Redesigning a nanobody against an archaeal DUF835 domain-containing protein

The target is a DUF835 domain-containing protein from Archaea, and the binder is a nanobody; residues in each are numbered sequentially along the chain shown.

Target sequence: MMQVILRQGNLYMLQGRDPSKLFNLCNNTKNQGGKILCITRIHPNQLKEEYGIPQDQTIWISQTVGSRNINPQNMGILTETVVRFLSTNVKSIVFLEGLEYLMAQNDFTKILKFINHVYEAVAINKSIMVFSMDPRAFSAREIAFLEKCAVAIDENDEVIIRMSD

Starting nanobody sequence: EVQLQASGGGFVQPGGSLRLSCAASGATSNFVLMGWFRQAPGKEREFVSAIFPFLDNSHYYADSVKGRFTISRDNSKNTVYLQMNSLRAEDTATYYCAWRSKDNSDGGYDYWGQGTQVTVSS

Predicted complex (target, then binder):
Amino acid sequence: MMQVILRQGNLYMLQGRDPSKLFNLCNNTKNQGGKILCITRIHPNQLKEEYGIPQDQTIWISQTVGSRNINPQNMGILTETVVRFLSTNVKSIVFLEGLEYLMAQNDFTKILKFINHVYEAVAINKSIMVFSMDPRAFSAREIAFLEKCAVAIDENDEVIIRMSD
Amino acid sequence: EVQLQASGGGFVQPGGSLRLSCAASGATSNFVLMGWFRQAPGKEREFVSAIFPFLDNSHYYADSVKGRFTISRDNSKNTVYLQMNSLRAEDTATYYCAWRSKDNSDGGYDYWGQGTQVTVSS
Repeated sequence: MMQVILRQGNLYMLQGRDPSKLFNLCNNTKNQGGKILCITRIHPNQLKEEYGIPQDQTIWISQTVGSRNINPQNMGILTETVVRFLSTNVKSIVFLEGLEYLMAQNDFTKILKFINHVYEAVAINKSIMVFSMDPRAFSAREIAFLEKCAVAIDENDEVIIRMSD
Repeated sequence: EVQLQASGGGFVQPGGSLRLSCAASGATSNFVLMGWFRQAPGKEREFVSAIFPFLDNSHYYADSVKGRFTISRDNSKNTVYLQMNSLRAEDTATYYCAWRSKDNSDGGYDYWGQGTQVTVSS
């Protein structure tokens, strides 16, 4: 187990088999006064009940129509939502669960465009984004492409988020 | 050289059932994702279902088919199935299987079958 410090301006991928680490990190950040957005396949009611994450800070990846829902086949709206949140909320943190689900439905080129846009957005806005992923769902080449933009962290590492000022 | 053959399509009345198969031939490879897509005339290809063999056969469905369709694979690892129950007219389409290899150099699905026609009408 290693201690890993996440810093502003960077995109991270949390590698592991269980996304609960991401949600626990999200809740801990919220409890320390951080502005967060959590984007996930898990229904907002369940996320609030199991992890304490407020529904008004959650976006549900679902084909169900709703003001805080994003269709998994619409990577453009997902990108716009994340970039707008980062640009309007200084020193904010975005958490994404369900990259595998998005990749099953979208061309990998669209996934890479999304990753490149958020990589630029976190750098410009001095923010942090963390997405969870299970490396068993990806080819070695796909992981190599993601690593060009995102720093890998292991689910067993102790993660500390550091925001200056 | 891996080639995918989708089969099992046909004509069926609403409420009926069909089972699609996608069999791989050629050199054996490790595949990280196996999926089904469909395309009706004049529409874009849409996701139907996918299975991740290395995530303990974790699987996903499009909302439009959830509860009616079941994806599975043979323990021999060269065949994926789509069991389609309670079929509706809107399920009419050409169904394609697609597989993503572990050695994929470009990302995404790198093998596609020719497709099999499913027609649901009374």

Every structure and every binding outcome described here is computed from modeled complexes of target and binder; none has been measured.

The first round makes L55M, in CDR2 of the nanobody. Predicted affinity is higher, and the substitution is carried forward. L55 sits against the target's D134, R136 and A137; M55 keeps all three and also reaches the target's E100. Elsewhere, the binder's D56 gains a salt bridge with the target's R136, while CDR3 gives up some contacts with the target's R141 and E142. A likely reason for the gain is that methionine, long and flexible but still nonpolar, covers more of this mixed surface than leucine does.

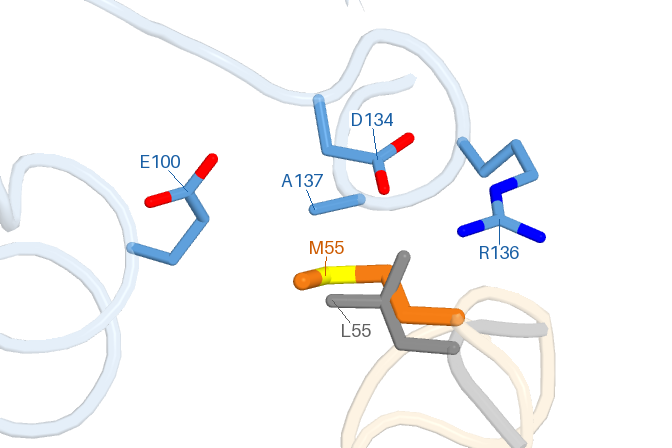
Close-up of L55M with target residues E100, D134, R136 and A137; the old side chain is gray, the new one orange and the target's residues blue. These views use one predicted model apiece and draw its polar contacts as dashes; the text counts only contacts that most of the models share.

The next round pairs two CDR3 substitutions, K102H/G107A. The pair is predicted to be neutral, and the parent sequence stays as it is. K102 makes a hydrogen bond from its backbone to the target's S139; H102 loses that bond but still rests against S139. G107 lies at the edge of the target's D107, F108 and E142, and A107 keeps only a light touch on D107. Both changes are modest in size and alter contacts that look minor, which probably explains the flat result.

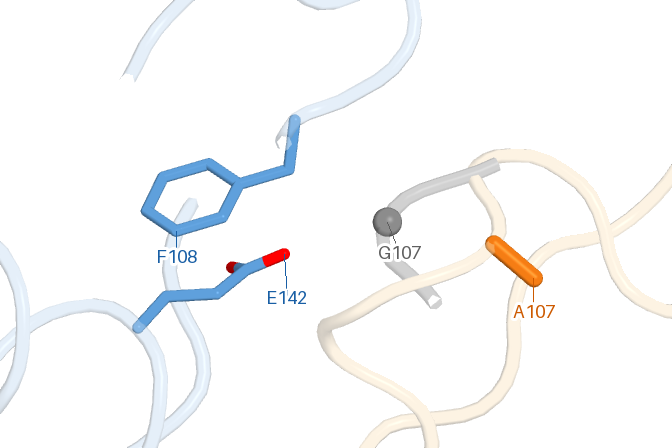
Close-up of G107A with target residues F108 and E142.

D56N/G107P follows, one substitution in CDR2 and one in CDR3. Predicted binding is reduced, and neither is kept. D56 holds a salt bridge with the target's R136, which N56, having no charge, cannot form. P107 takes the place of a flexible glycine beside the target's D107, F108 and E142, and the model settles on no clear position for either new side chain. Losing the charge pair and stiffening the loop could each contribute, and this round cannot separate them.

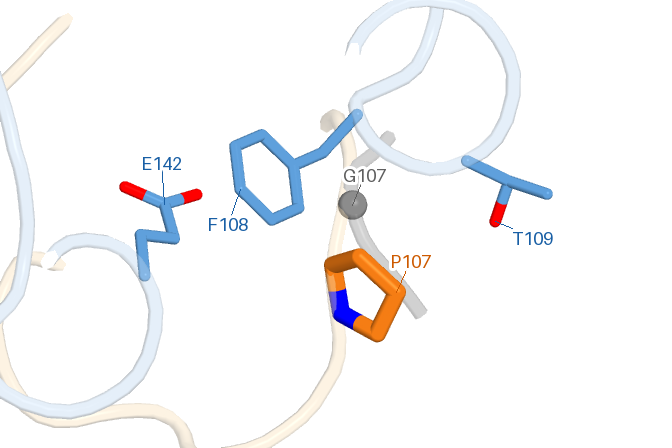
Close-up of G107P with target residues F108, T109 and E142.

S105N, also in CDR3, is tried alone. The predicted effect is negligible, and the parent sequence is unchanged. S105 lies against the target's R141, and N105 does the same. Serine and asparagine are both polar and uncharged, so the target's arginine probably meets much the same surface either way.

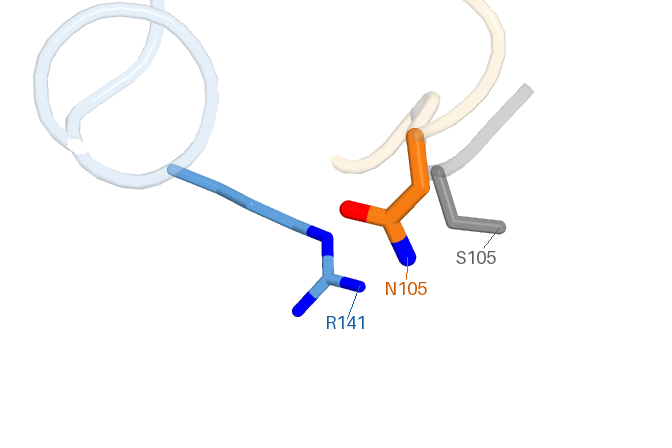
Close-up of S105N with target residue R141.

The next round changes both ends of the CDR3 contact with R100W/Y109V. The pair is predicted to be strongly deleterious and is dropped. The side chain of R100 hydrogen-bonds to the backbone of the target's M103, and that of Y109 to the backbone of the target's A104. Neither W100 nor V109 is placed with any confidence. Valine cannot make a side-chain hydrogen bond at all, and tryptophan lacks arginine's charge, so the loss of polar anchoring is a reasonable explanation, though the share owed to each position is unknown.

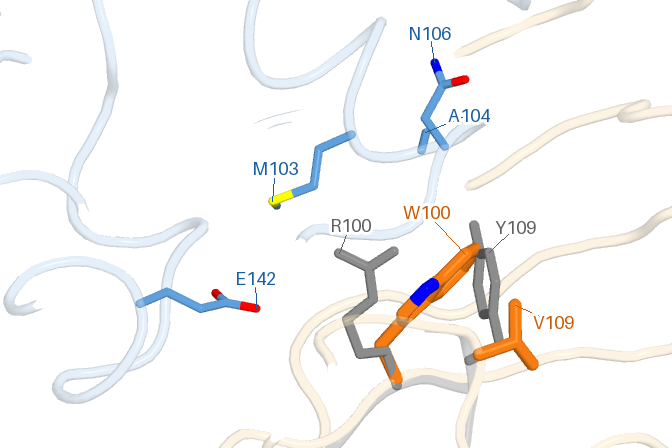
Close-up of R100W and Y109V, the variant laid onto the earlier design's pose, with target residues M103, A104, N106 and E142.

M55K returns to the position changed in the first round. This substitution is expected to hurt binding, and M55 stays. M55 lies across the target's E100, D134, R136 and A137, whereas K55 has no settled position in the model. Lysine might have been expected to pair with the acidic E100 or D134, but it also brings a positive charge close to the target's R136 and gives up methionine's nonpolar surface. Either could account for the drop.

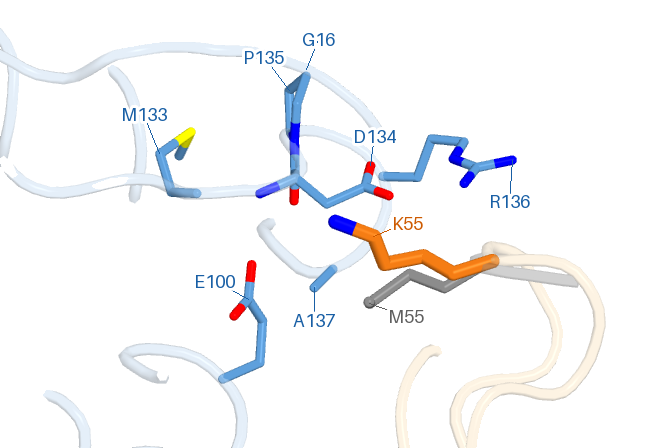
Close-up of M55K, the variant laid onto the earlier design's pose, with target residues G16, E100, M133, D134, P135, R136 and A137.

F54S, next door in CDR2, replaces a large aromatic side chain with a small polar one. Predicted affinity is much higher, and S54 joins the parent sequence. F54 rests on the target's R136 and hydrogen-bonds to it through its own backbone. S54 gives up that packing, and its side chain instead hydrogen-bonds to the backbone of R136. The substitution is tested alone, so the gain belongs to it. Plausibly, a small polar group suits the surface around this arginine better than a bulky greasy ring.

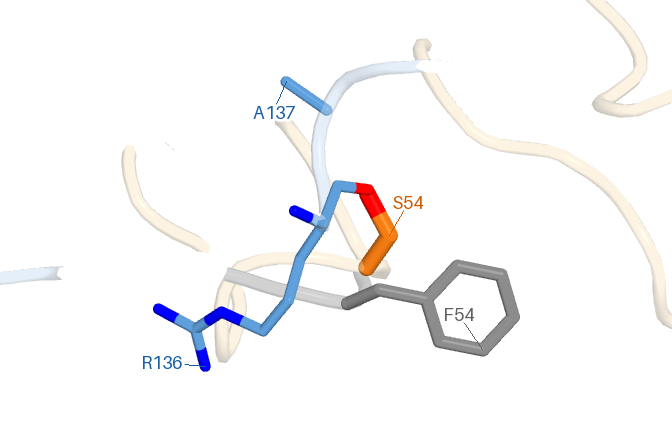
Close-up of F54S with target residues R136 and A137.

V32Y/N104S combines a CDR1 substitution with one in CDR3. The pair is predicted to be beneficial, and both are carried forward. V32 only grazes the target's A137, while Y32 lies firmly against it and adds a hydrogen bond to the target's E142. N104 has no steady contact, and S104 makes only a light one with the target's R141. Around them, R100 trades its salt bridge with E142 for side-chain hydrogen bonds to the backbones of the target's M103 and N106, and L33 loses some of its packing on A104. Y32 shows the larger new contacts, since tyrosine offers both a ring and a polar group, but the two substitutions were never separated.

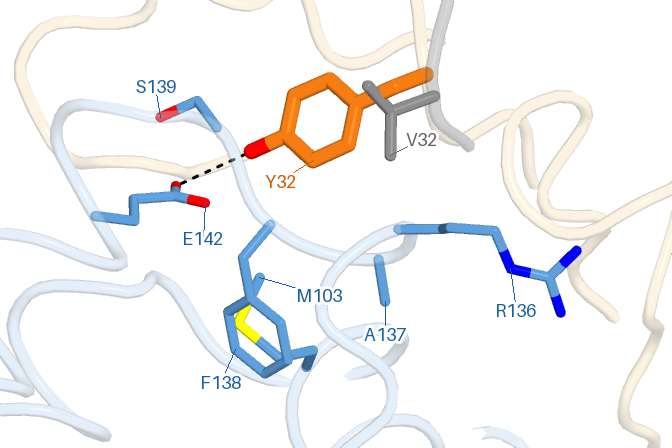
Close-up of V32Y with target residues M103, R136, A137, F138, S139 and E142.

P53V, in CDR2, is tested on its own. Predicted binding is reduced, and P53 is retained. Neither P53 nor V53 has a steady contact with the target. The one recorded loss is the hydrogen bond from R100 to the backbone of the target's N106, some way from the substitution. Proline restrains a backbone more than valine does, so an indirect effect on loop shape is possible, but the contacts do not establish it.

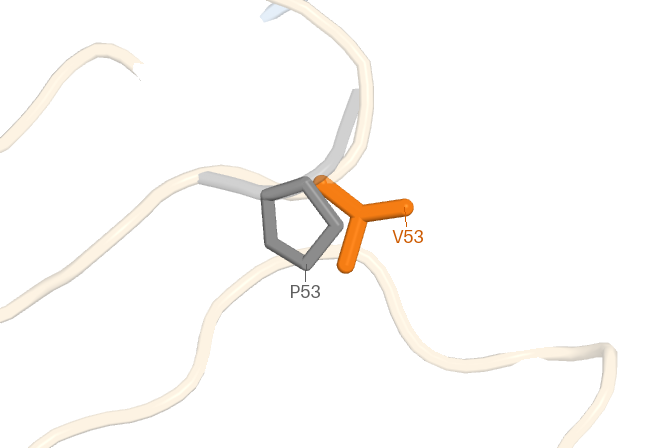
Close-up of P53V; no target residue is close enough to be drawn.

The same substitution comes back with a partner in P53V/S58G, both in CDR2. This time predicted affinity is higher, and both enter the parent sequence. Position 58, like position 53, has no steady contact with the target before or after. K102 gains packing on the target's S139, while S54 loses its hydrogen bond to the backbone of R136. Because P53V alone was unfavorable, the improvement depends on G58 being present, but S58G was not tried by itself. The contacts do not explain the result; glycine's flexibility may let the loop accommodate V53.

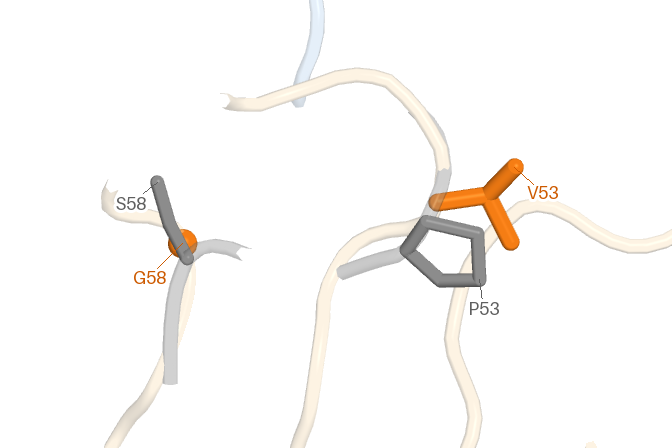
Close-up of P53V and S58G; no target residue is close enough to be drawn.

F52W/D106G changes one residue in CDR2 and one in CDR3. The predicted effect is strongly negative, and the parent sequence stands. W52 keeps F52's packing on the target's E100 and A137 and adds M103, so its contacts give no obvious reason for the fall. D106 sits near the target's D107, an unfavorable meeting of like charges, yet its backbone also hydrogen-bonds with the target's F108 and T109. G106 removes the charge but keeps only the bond to T109. A looser CDR3 may be part of the cost, though the pair leaves this unresolved.

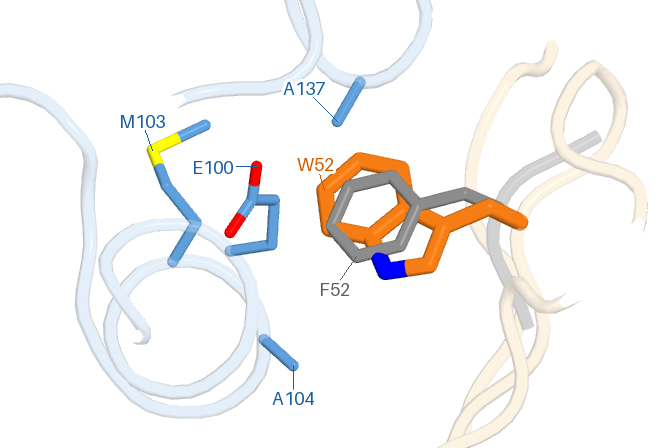
Close-up of F52W with target residues E100, M103, A104 and A137.

Two CDR3 substitutions are made together in S104D/G107N. Predicted affinity is much lower, and neither is kept. S104 hydrogen-bonds through its backbone to the target's R141, and D104 has no steady contact. G107 shares backbone hydrogen bonds with the target's F108, whereas N107 only brushes D107. D106 does gain a salt bridge with R141, but that evidently does not make up the difference. The lost backbone bonds are the likeliest reason, with the blame undivided between the two positions.

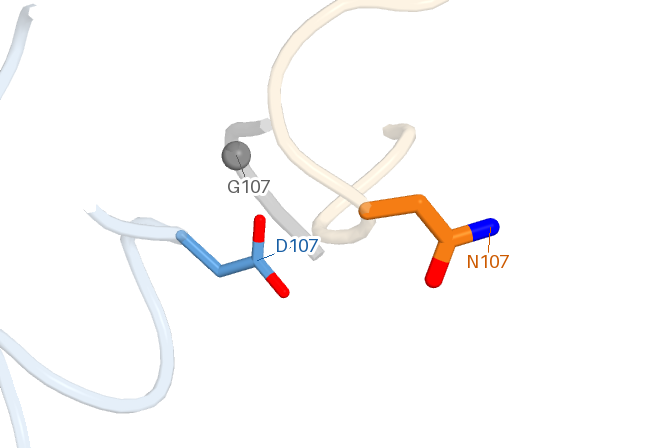
Close-up of G107N, the old binder laid onto the new pose, with target residue D107.

F52H/D106N revisits two positions with different residues. Predicted binding is reduced, and the parent sequence is kept. H52 holds on to the target's A137 but loses E100. N106 removes the like charge near D107 while preserving the backbone hydrogen bonds with F108 and T109. Elsewhere, Y32 gives up its packing on A137, and D63 its side-chain hydrogen bond to the backbone of the target's Q63. Histidine is smaller and more polar than phenylalanine, which may weaken the CDR2 contact, but again the pair cannot be split.

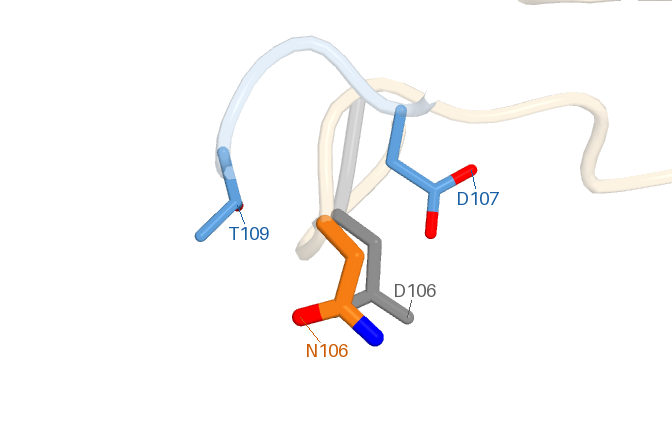
Close-up of D106N with target residues D107 and T109.

L33Q, in CDR1, is tested alone. The substitution is predicted to be deleterious, and L33 remains. Both L33 and Q33 lightly touch the target's M103 and A104, so the contacts themselves barely change, and K102 loses its packing on S139. The side chain's character does change: a polar amide beside two nonpolar residues is probably a poorer match than leucine.

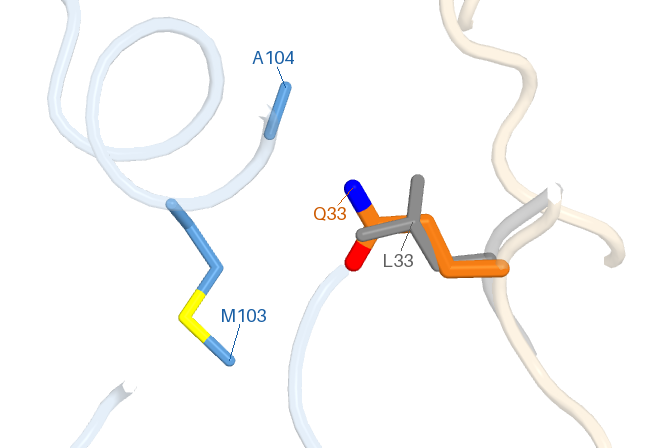
Close-up of L33Q with target residues M103 and A104.

L33S/Y109F puts a different polar residue at position 33 and alters CDR3 as well. The pair is expected to hurt binding badly, and neither is adopted. S33 loses its steady contact with the target altogether. F109 still packs on the target's A104 but, lacking tyrosine's hydroxyl, loses the side-chain hydrogen bond to that residue's backbone. Both losses fit the result, and their separate weights are unknown.

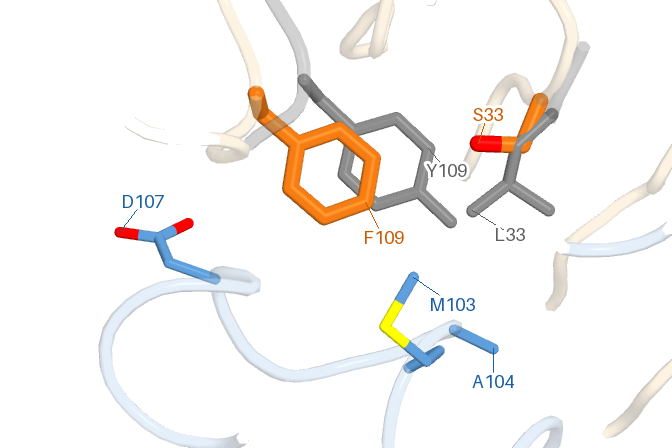
Close-up of Y109F and L33S with target residues M103, A104 and D107.

No later round displaces the parent sequence set by P53V/S58G, so that is the overall best. It carries V32Y, V53, F54S, L55M, G58 and N104S, and its predicted affinity is much higher than the starting design's.

Best nanobody sequence: EVQLQASGGGFVQPGGSLRLSCAASGATSNFYLMGWFRQAPGKEREFVSAIFVSMDNGHYYADSVKGRFTISRDNSKNTVYLQMNSLRAEDTATYYCAWRSKDSSDGGYDYWGQGTQVTVSS

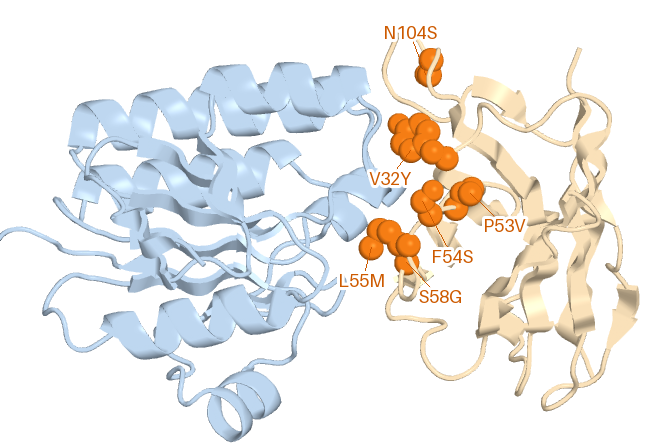
The whole complex, target pale blue and binder pale orange, with the side chains that differ from the start as orange spheres.

Taken together, the predictions favor a binder that matches a mixed surface. Around the target's E100, D134, R136 and A137, they favor a long, flexible nonpolar side chain at position 55, where methionine does better than leucine or lysine, and a small polar one at 54 rather than a bulky aromatic. Phenylalanine at 52 is the safest choice, though tryptophan and histidine were tried only alongside changes at 106. An acid at 56 can pair with R136, and its value is likewise untested alone. Near M103 and A104, leucine at 33 is preferred to polar residues. Tyrosine at 32 can add packing on A137 and a hydrogen bond to E142, though its benefit was seen only together with S104. In CDR3, the predictions favor keeping R100 and Y109, whose side chains bond to the target's backbone, and keeping glycine at 107, where proline and asparagine both appeared in losing pairs and alanine in a neutral one. Position 105 tolerates serine or asparagine. Removing the acid at 106 did not help in either pair tried, despite its closeness to the target's D107. Finally, residues that never touch the target still matter: V53 is favored only with G58, so loop positions like these are best tested in combination as well as alone.